# Nanobody design review: an NYN domain-containing protein

The target, an NYN domain-containing protein: MIVRNKEQRIVVLVDVQNLYYSAKNLYNSRINFKNLLKLAIQSRNLTRAIAYVIKSDINEKESDFFSAINEAGFEVKEKDLQIFPGGNKKGDWDVGIAMDAIRLGQKVDSVILISGDGDYIPVVNYLQQSLGCLVEIIAFGKTCSKNLIDIADSFTDIENFKKDLLFMKKDANHGYSLPRFTSPLSRNASHKPQLK

The starting nanobody: QVQLQESGGGLVQAGGSLRLSCAASGSTSSIDFTGWYRQAPGKQRELVAVIGGSETTYADSVKGRFTISRDNAKNTVYLQMDSLRPEDTAVYYCNAVDLSSSLQDYWGQGTQVTVSS

The two are predicted to dock like this:
Amino acid sequence: MIVRNKEQRIVVLVDVQNLYYSAKNLYNSRINFKNLLKLAIQSRNLTRAIAYVIKSDINEKESDFFSAINEAGFEVKEKDLQIFPGGNKKGDWDVGIAMDAIRLGQKVDSVILISGDGDYIPVVNYLQQSLGCLVEIIAFGKTCSKNLIDIADSFTDIENFKKDLLFMKKDANHGYSLPRFTSPLSRNASHKPQLK
Amino acid sequence: QVQLQESGGGLVQAGGSLRLSCAASGSTSSIDFTGWYRQAPGKQRELVAVIGGSETTYADSVKGRFTISRDNAKNTVYLQMDSLRPEDTAVYYCNAVDLSSSLQDYWGQGTQVTVSS
């Protein structure tokens, strides 16, 4: 476990689809993005927080979901879903997130990557070895790459904070509708959290 | 690319049983979750059951009545539905998910389950 101090400059990068599918499939649950950001910051000096999303079609529920993430404190970066011959759909942020981590990592003490995807291992190694950054991973332990956990300077398992970070549809006090990323016909979503 | 084919739907009396099958073909090695969703007329699609590795997840409305299982040799996921009720009437969809930070989840065409009273 690394020591965190209030003067550390940090950047937070969130792979939204990785978290969305893990929360949905492991716990039939949604992510409280405001509480997630609070957990990631831990009273340090946040420079930027970026959430990376895939946009399938323009619809009200998807727009509400992205607005809720923005209202939680994230800059939202969107990428369109690509449809290839044969009906295959692809949208992924792997290269984009890695390039932003390299660019922003030059200006911070710690990069906080919120994803369990082992495809980030090469960029984690680069940030640590070439830029001298700490790299902190926040993800679901059950679906996170073991090798990613092993190389991180810190790993925070979302499953240890389920009460604060996950909520059910029936607990819509701070909820948003989930977008439907997957219909062959079209996709849909939410309502926003209430803050004090 | 992954293709999912559902089978096993049909008409059944309340209290009866059905077993749904989802056979996966294509590039299945990166699939993290396979599961079942359902959509009744006028309602949103809802999770029924999901299996991934050794973990299973069930909607509260089906716990104790439905069982999801996997046959790796046949690349097939099953949903055993027991003690069926009229409110289980829906189109049931197979879903497979790849977590590699892409929007790569796959859906079958759906199979109708109708439970008569």

Residues are numbered sequentially along each chain, not by an antibody scheme. All structures and binding effects described here are computed, and none has been measured.

The site centers on a helical stretch of the target that presents Gln17, Asn18, Tyr21, Lys24, Asn25 and Leu26, with loop residues Asp117, Lys142 and Thr143 nearby. In the starting model, the binder's CDR3 gathers around target Tyr21. Binder Phe33, in CDR1, rests against target Asn25, Leu26 and Thr143, while CDR2 reaches target Asn25, Leu26 and Lys142.

## Around the target's Tyr21 and Asn25

Consider V97A+D105E. Relative to the running best, here the starting design, predicted affinity is lowered. Binder Val97 lies against target Tyr21, and binder Asp105 both touches that tyrosine and hydrogen-bonds to it. The variant cannot be placed reliably, so its contacts are unknown. Alanine offers less nonpolar surface to the ring and glutamate moves the carboxylate outward, but this pair cannot show which matters. Neither is kept.

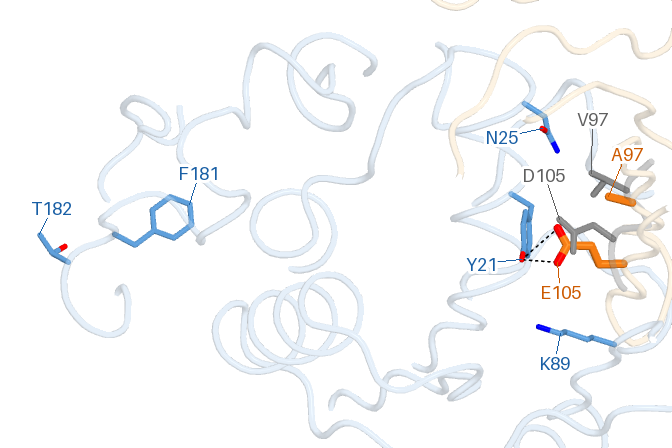
V97A+D105E near target Tyr21 and Asn25, with old side chains in gray, new ones in orange and target residues in blue. The close-ups each come from a single predicted structure, whose polar contacts are dashed; a bond that most other predictions lack is treated as absent in the text.

For T57D+S100R, the computed outcome against the running best is negative for binding. Binder Thr57 hydrogen-bonds to the backbone of target Asn25 and Leu26, whereas binder Ser100 only grazes target Asp94, Asp117 and Asp119. Arginine might seem suited to that acidic patch, yet no dependable complex emerges. One possible reason is that aspartate, normally ionized, cannot donate a hydrogen bond as threonine does. The bulk of arginine could also contribute. The starting design stands.

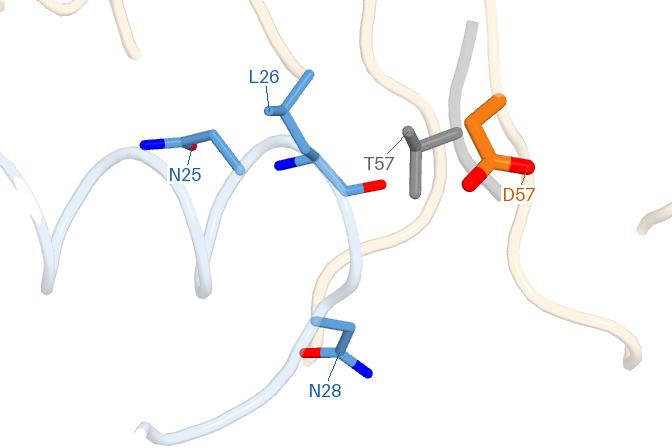
T57D beside target Asn25, Leu26 and Asn28.

## CDR3 and the target's Lys89 strand

Taken as a pair, L103H+Y106F is predicted to favor binding. Binder Leu103 sits against target Gln17 and Tyr21. Histidine instead lies along target Lys89 and Lys90 and hydrogen-bonds to the Lys89 backbone. Binder Tyr106 has no consistent partner, and phenylalanine only brushes target Asn88. The new attachment to the strand is the likelier source of the gain, although the substitutions are not tested apart. Both enter the running best.

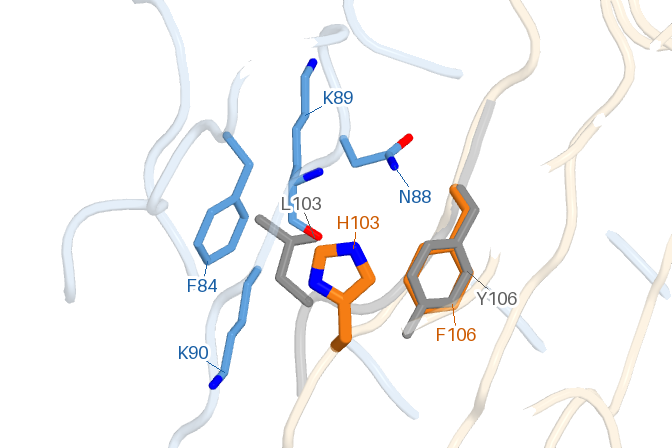
L103H+Y106F near target Asn88, Lys89 and Lys90, with the old binder overlaid on the new pose.

## Phe33 and the rest of the binding face

The binder bearing F33L+D105G is expected to engage the target less tightly than the running best does. The modelled pose is different: binder Leu33 meets target Met99, away from the Asn25, Leu26 and Thr143 pocket that phenylalanine occupies. Glycine at binder position 105 has no side chain to bond with target Tyr21 and makes no lasting contact. Weakening both attachments plausibly costs the original pose, and the pair is dropped.

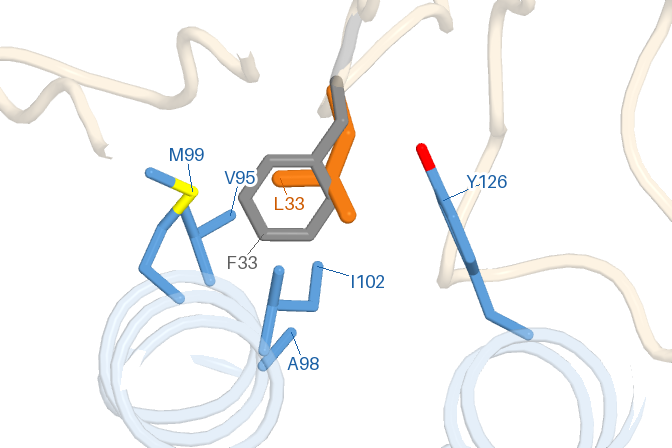
F33L near target Val95, Ala98, Met99 and Ile102, with the old binder overlaid on the new pose.

Against the target, the F33M+T57E+F106I variant performs far worse in prediction than the running best, and its position on the target is uncertain. Methionine replaces the flat ring of binder Phe33 with a flexible chain. Glutamate removes the hydroxyl of binder Thr57, which bonds to the target backbone at Asn25 and Leu26. These look more consequential than losing the faint contact between binder Phe106 and target Asn88. None is retained.

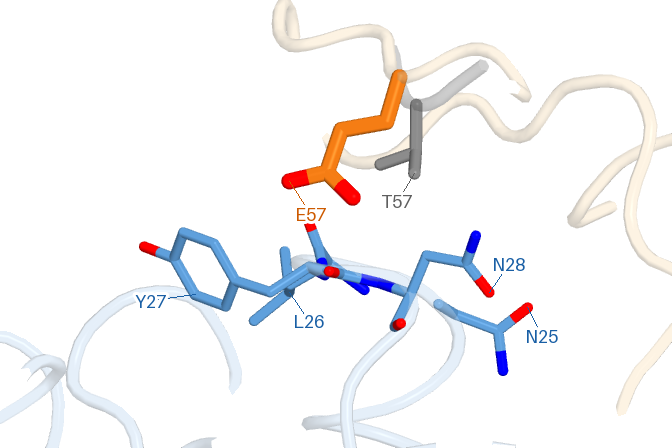
T57E near target Asn25, Leu26, Tyr27 and Asn28, with the variant overlaid on the earlier design's pose.

Consider F33E+E55W+H103D. Predicted affinity falls far below that of the running best, with no trustworthy pose. The substitutions put a charge where binder Phe33 meets target Leu26, remove the salt bridge from binder Glu55 to target Lys142, and replace the histidine bonded to the target's Lys89 backbone. Any of these could be responsible. Adding an acid near target lysines is evidently not enough here, and the running best is unchanged.

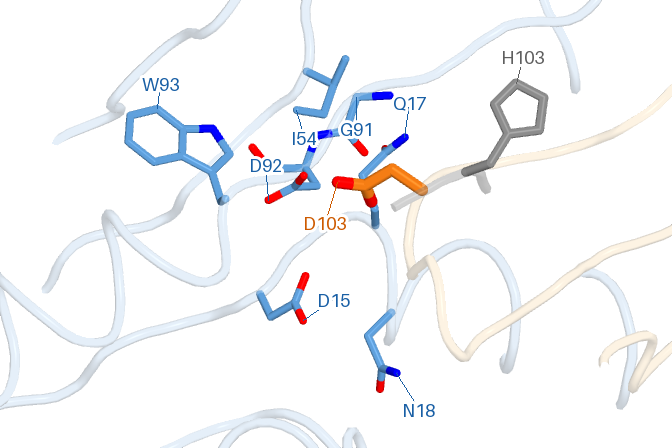
H103D near target Gln17, Asn18, Gly91 and Asp92, with the variant overlaid on the earlier design's pose.

## CDR3 along the target helix

Computed against the running best, D105E alone is positive for binding. Like aspartate, binder Glu105 touches and hydrogen-bonds to target Tyr21. With a shift in pose, it also forms a salt bridge to target Lys24, probably because the extra methylene lets it reach both partners. It is carried forward. This points to V97A as the liability in the first variant, though the surrounding CDR3 has changed since then.

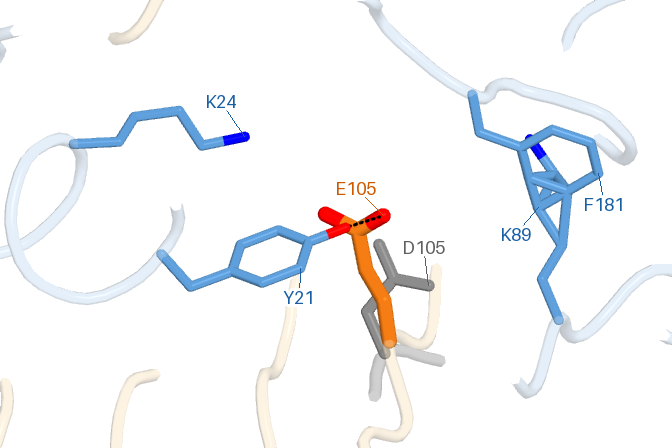
D105E with target Tyr21, Lys24, Lys89 and Phe181.

Taken together, F33L+L99M+S101Y appears in the model to disfavor binding strongly. In the running best, binder Leu99 touches target Tyr21 and Thr143, and its backbone bonds to target Asn18. Binder Ser101 hydrogen-bonds to target Asp94 and Asp119 and, through its backbone, to Asp117. Tyrosine may be too large for that polar niche, but the Phe33 ring is also gone, and there is no credible complex to separate the effects. All three are discarded.

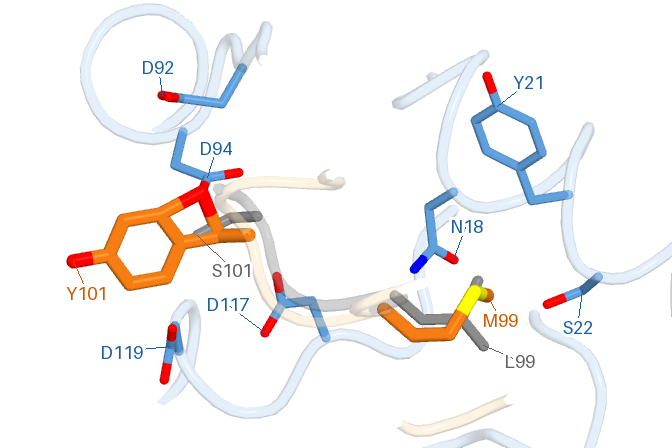
L99M+S101Y near target Asn18, Tyr21, Asp94, Asp117 and Asp119.

## CDR2 at the end of the target helix, and the CDR3 contacts

The binder bearing E55K+Q104K is predicted to engage the target more tightly than the running best does. Position 55 gives up its salt bridge to target Lys142, but the new lysine still touches Lys142 and Leu26, adds target Tyr27, and hydrogen-bonds to the Leu26 backbone. As the pose shifts, binder position 104 moves from target Lys90 to Tyr21.

Lysine combines a long nonpolar stem with a hydrogen-bond donor, which may suit the carbonyls exposed at a helix end. The credit cannot be divided, but the salt bridge to target Lys142 is dispensable in this design. Both lysines are kept.

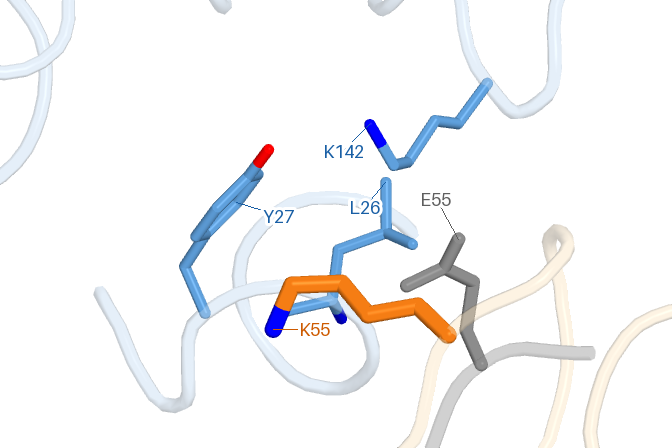
E55K with target Leu26, Tyr27 and Lys142.

Against the target, the K55L+T57D variant fares far worse computationally than the running best and finds no convincing pose. Binder Lys55 bonds to the backbone of target Leu26, and binder Thr57 to that of Asn25 and Leu26. Neither new side chain is a good donor, so the helix end may be left without partners. Every acid tried at position 57 belongs to a poorer variant, though always alongside other changes. The pair is set aside.

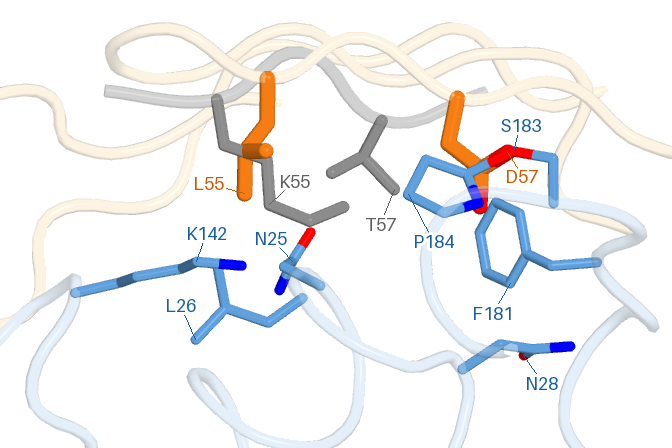
K55L+T57D near target Asn25, Leu26, Asn28 and Lys142.

Consider H103Q+E105M. Relative to the running best, predicted affinity is sharply lowered, and the model cannot settle on a complex. Binder His103 lies along target Asn88, Lys89 and Lys90, bonding to the Lys89 backbone. Binder Glu105 at this stage hydrogen-bonds to target Tyr21 and Thr182. Glutamine can still form hydrogen bonds, whereas methionine is a poor substitute for a carboxylate, making E105M the likelier culprit. Neither is adopted.

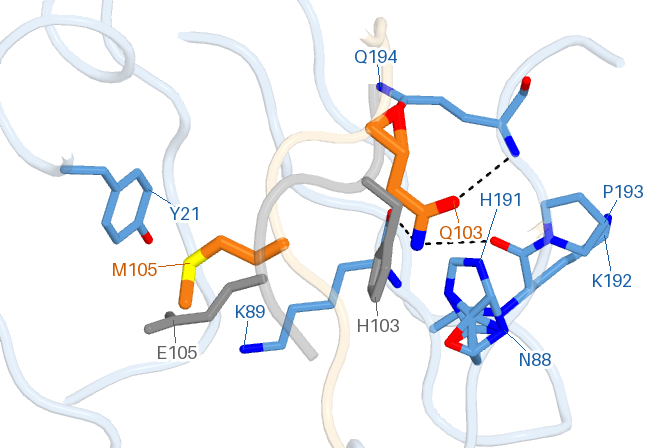
H103Q+E105M near target Tyr21, Asn88 and Lys89.

For G53Q+A59L+H103P, the computed outcome against the running best is positive for binding. Binder Gly53 skims target Leu26 and Lys142, while glutamine has no regular partner. Position 59 only brushes target Asn28 as either alanine or leucine. Binder Pro103 keeps contact with target Lys89 but loses histidine's hydrogen bond and its contacts with target Asn88 and Lys90.

These local changes do not explain the gain. Elsewhere, however, binder Ser102 gains a hydrogen bond to the target's Gly91 backbone, and binder Gln44 gains one to target Lys169. Proline may hold CDR3 in a shape that favors the Ser102 bond, although no variant isolates it. All three are carried forward.

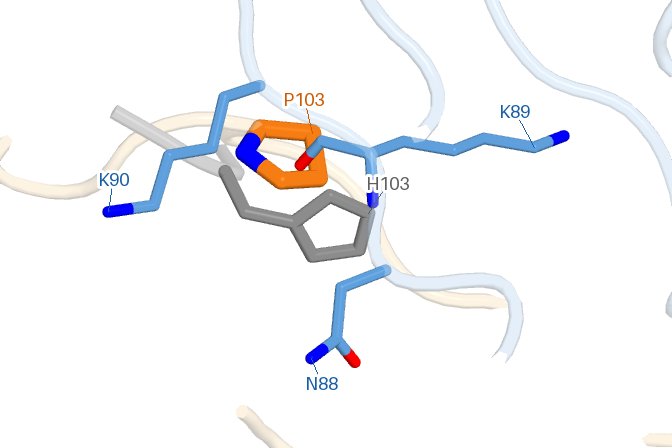
H103P beside target Asn88, Lys89 and Lys90.

## The binder's contacts with Asn25, Leu26 and Tyr21

Taken on its own, F33E is predicted to disfavor binding strongly, leaving no reliable pose. As a single substitution, it ties the loss directly to binder position 33. Phenylalanine covers target Asn25, Leu26 and Thr143 with a broad nonpolar face. Glutamate would remove that face and probably bury a charge among neutral residues. Phe33 stays.

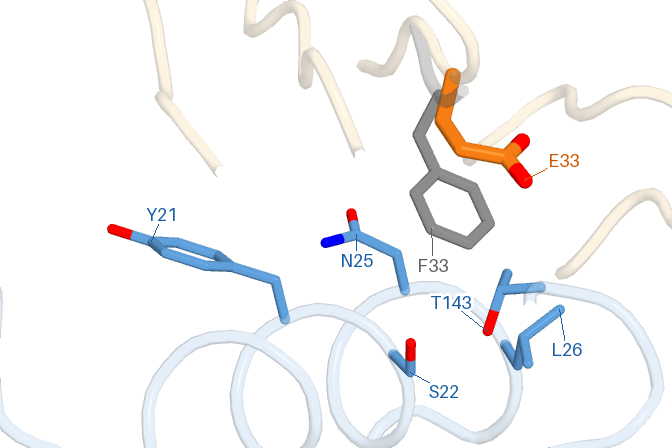
F33E near target Asn25, Leu26 and Thr143, with the variant overlaid on the earlier design's pose.

The binder bearing V97I+S102N+E105D is expected to engage the target far less tightly than the running best does, and it has no well-defined placement. Each change looks conservative, yet each alters a working contact. Isoleucine may crowd target Tyr21, and asparagine may not reproduce the bond from binder Ser102 to the target's Gly91 backbone. Aspartate undoes the earlier favorable lengthening and may fall short of target Lys24. None is kept.

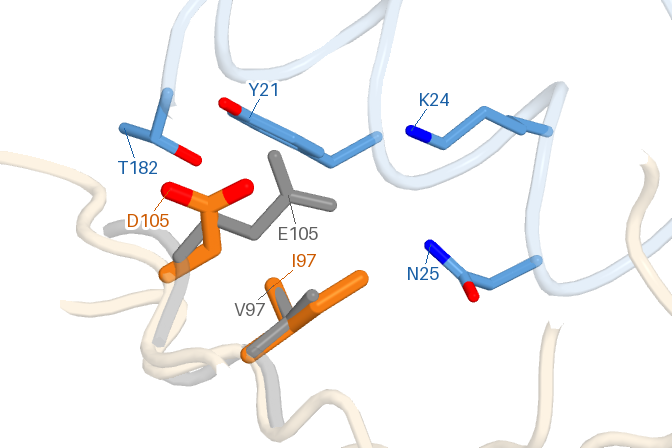
V97I+E105D near target Tyr21, Lys24, Asn25 and Thr182, with the variant overlaid on the earlier design's pose.

Against the target, the F33V+S54P variant is predicted to perform far worse than the running best, again without a dependable complex. Binder Ser54 only grazes target Lys142, although proline could distort CDR2. Valine is nonpolar but probably too small to span target Asn25, Leu26 and Thr143, in keeping with the other replacements of Phe33. The pair is not retained.

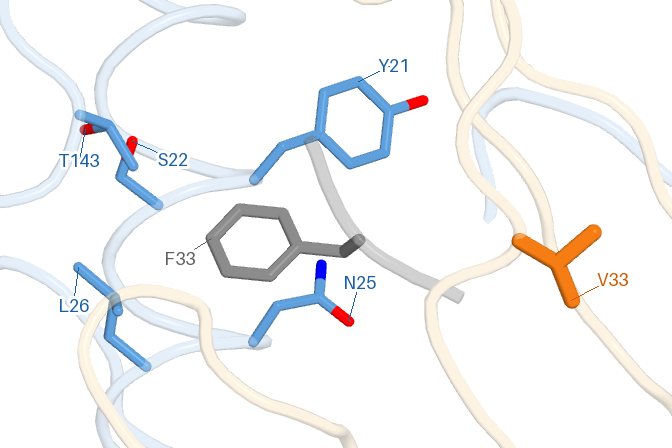
F33V near target Asn25, Leu26 and Thr143, with the variant overlaid on the earlier design's pose.

## The overall best design

The overall best design is the running best established by G53Q+A59L+H103P: QVQLQESGGGLVQAGGSLRLSCAASGSTSSIDFTGWYRQAPGKQRELVAVIGQSKTTYLDSVKGRFTISRDNAKNTVYLQMDSLRPEDTAVYYCNAVDLSSSPKEFWGQGTQVTVSS

It differs from the start by G53Q+E55K+A59L+L103P+Q104K+D105E+Y106F. Its predicted binding is far better than the starting design's, and its interface is modelled with confidence. The binder's framework also takes part: Tyr37 meets target Lys24 and Asn25, Arg45 and Tyr93 rest against target Pro184, and Trp107 hydrogen-bonds to target Thr182.

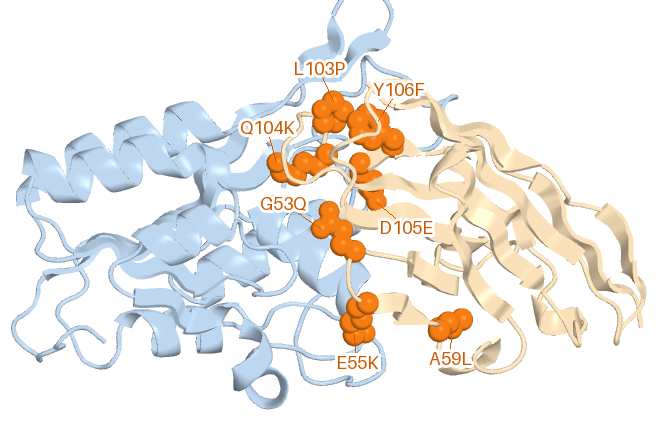
The final complex, with the target in pale blue, the binder in pale orange and side chains that differ from the start as orange spheres.

## What this target wants from a binder

The predictions favor a broad nonpolar ring at binder position 33, against target Asn25, Leu26 and Thr143. Every variant replacing Phe33 does worse, although only glutamate is tested alone and no other aromatic is tried. Beside it, they favor hydrogen-bond donors facing the target backbone at the helix end, as binder Thr57 and Lys55 provide.

Around target Tyr21, the favored binder residues are a compact Val97, Lys104 lying against the tyrosine, and Glu105, an acid long enough to reach target Lys24 as well. Glutamate over aspartate at 105 is the only gain isolated to one substitution. Near the target's Lys89 strand, histidine and proline at binder position 103 both appear in improved designs, and the best pairs proline with a small polar Ser102. Binder positions 53, 59 and 106 make little contact, and their individual value is unknown.

The predictions argue most directly against glutamate at binder position 33. On the weaker evidence of combined substitutions, they also discourage aliphatic residues there, acids at 57, resizing Val97, bulky residues at 100 and 101, and losing the carboxylate at 105.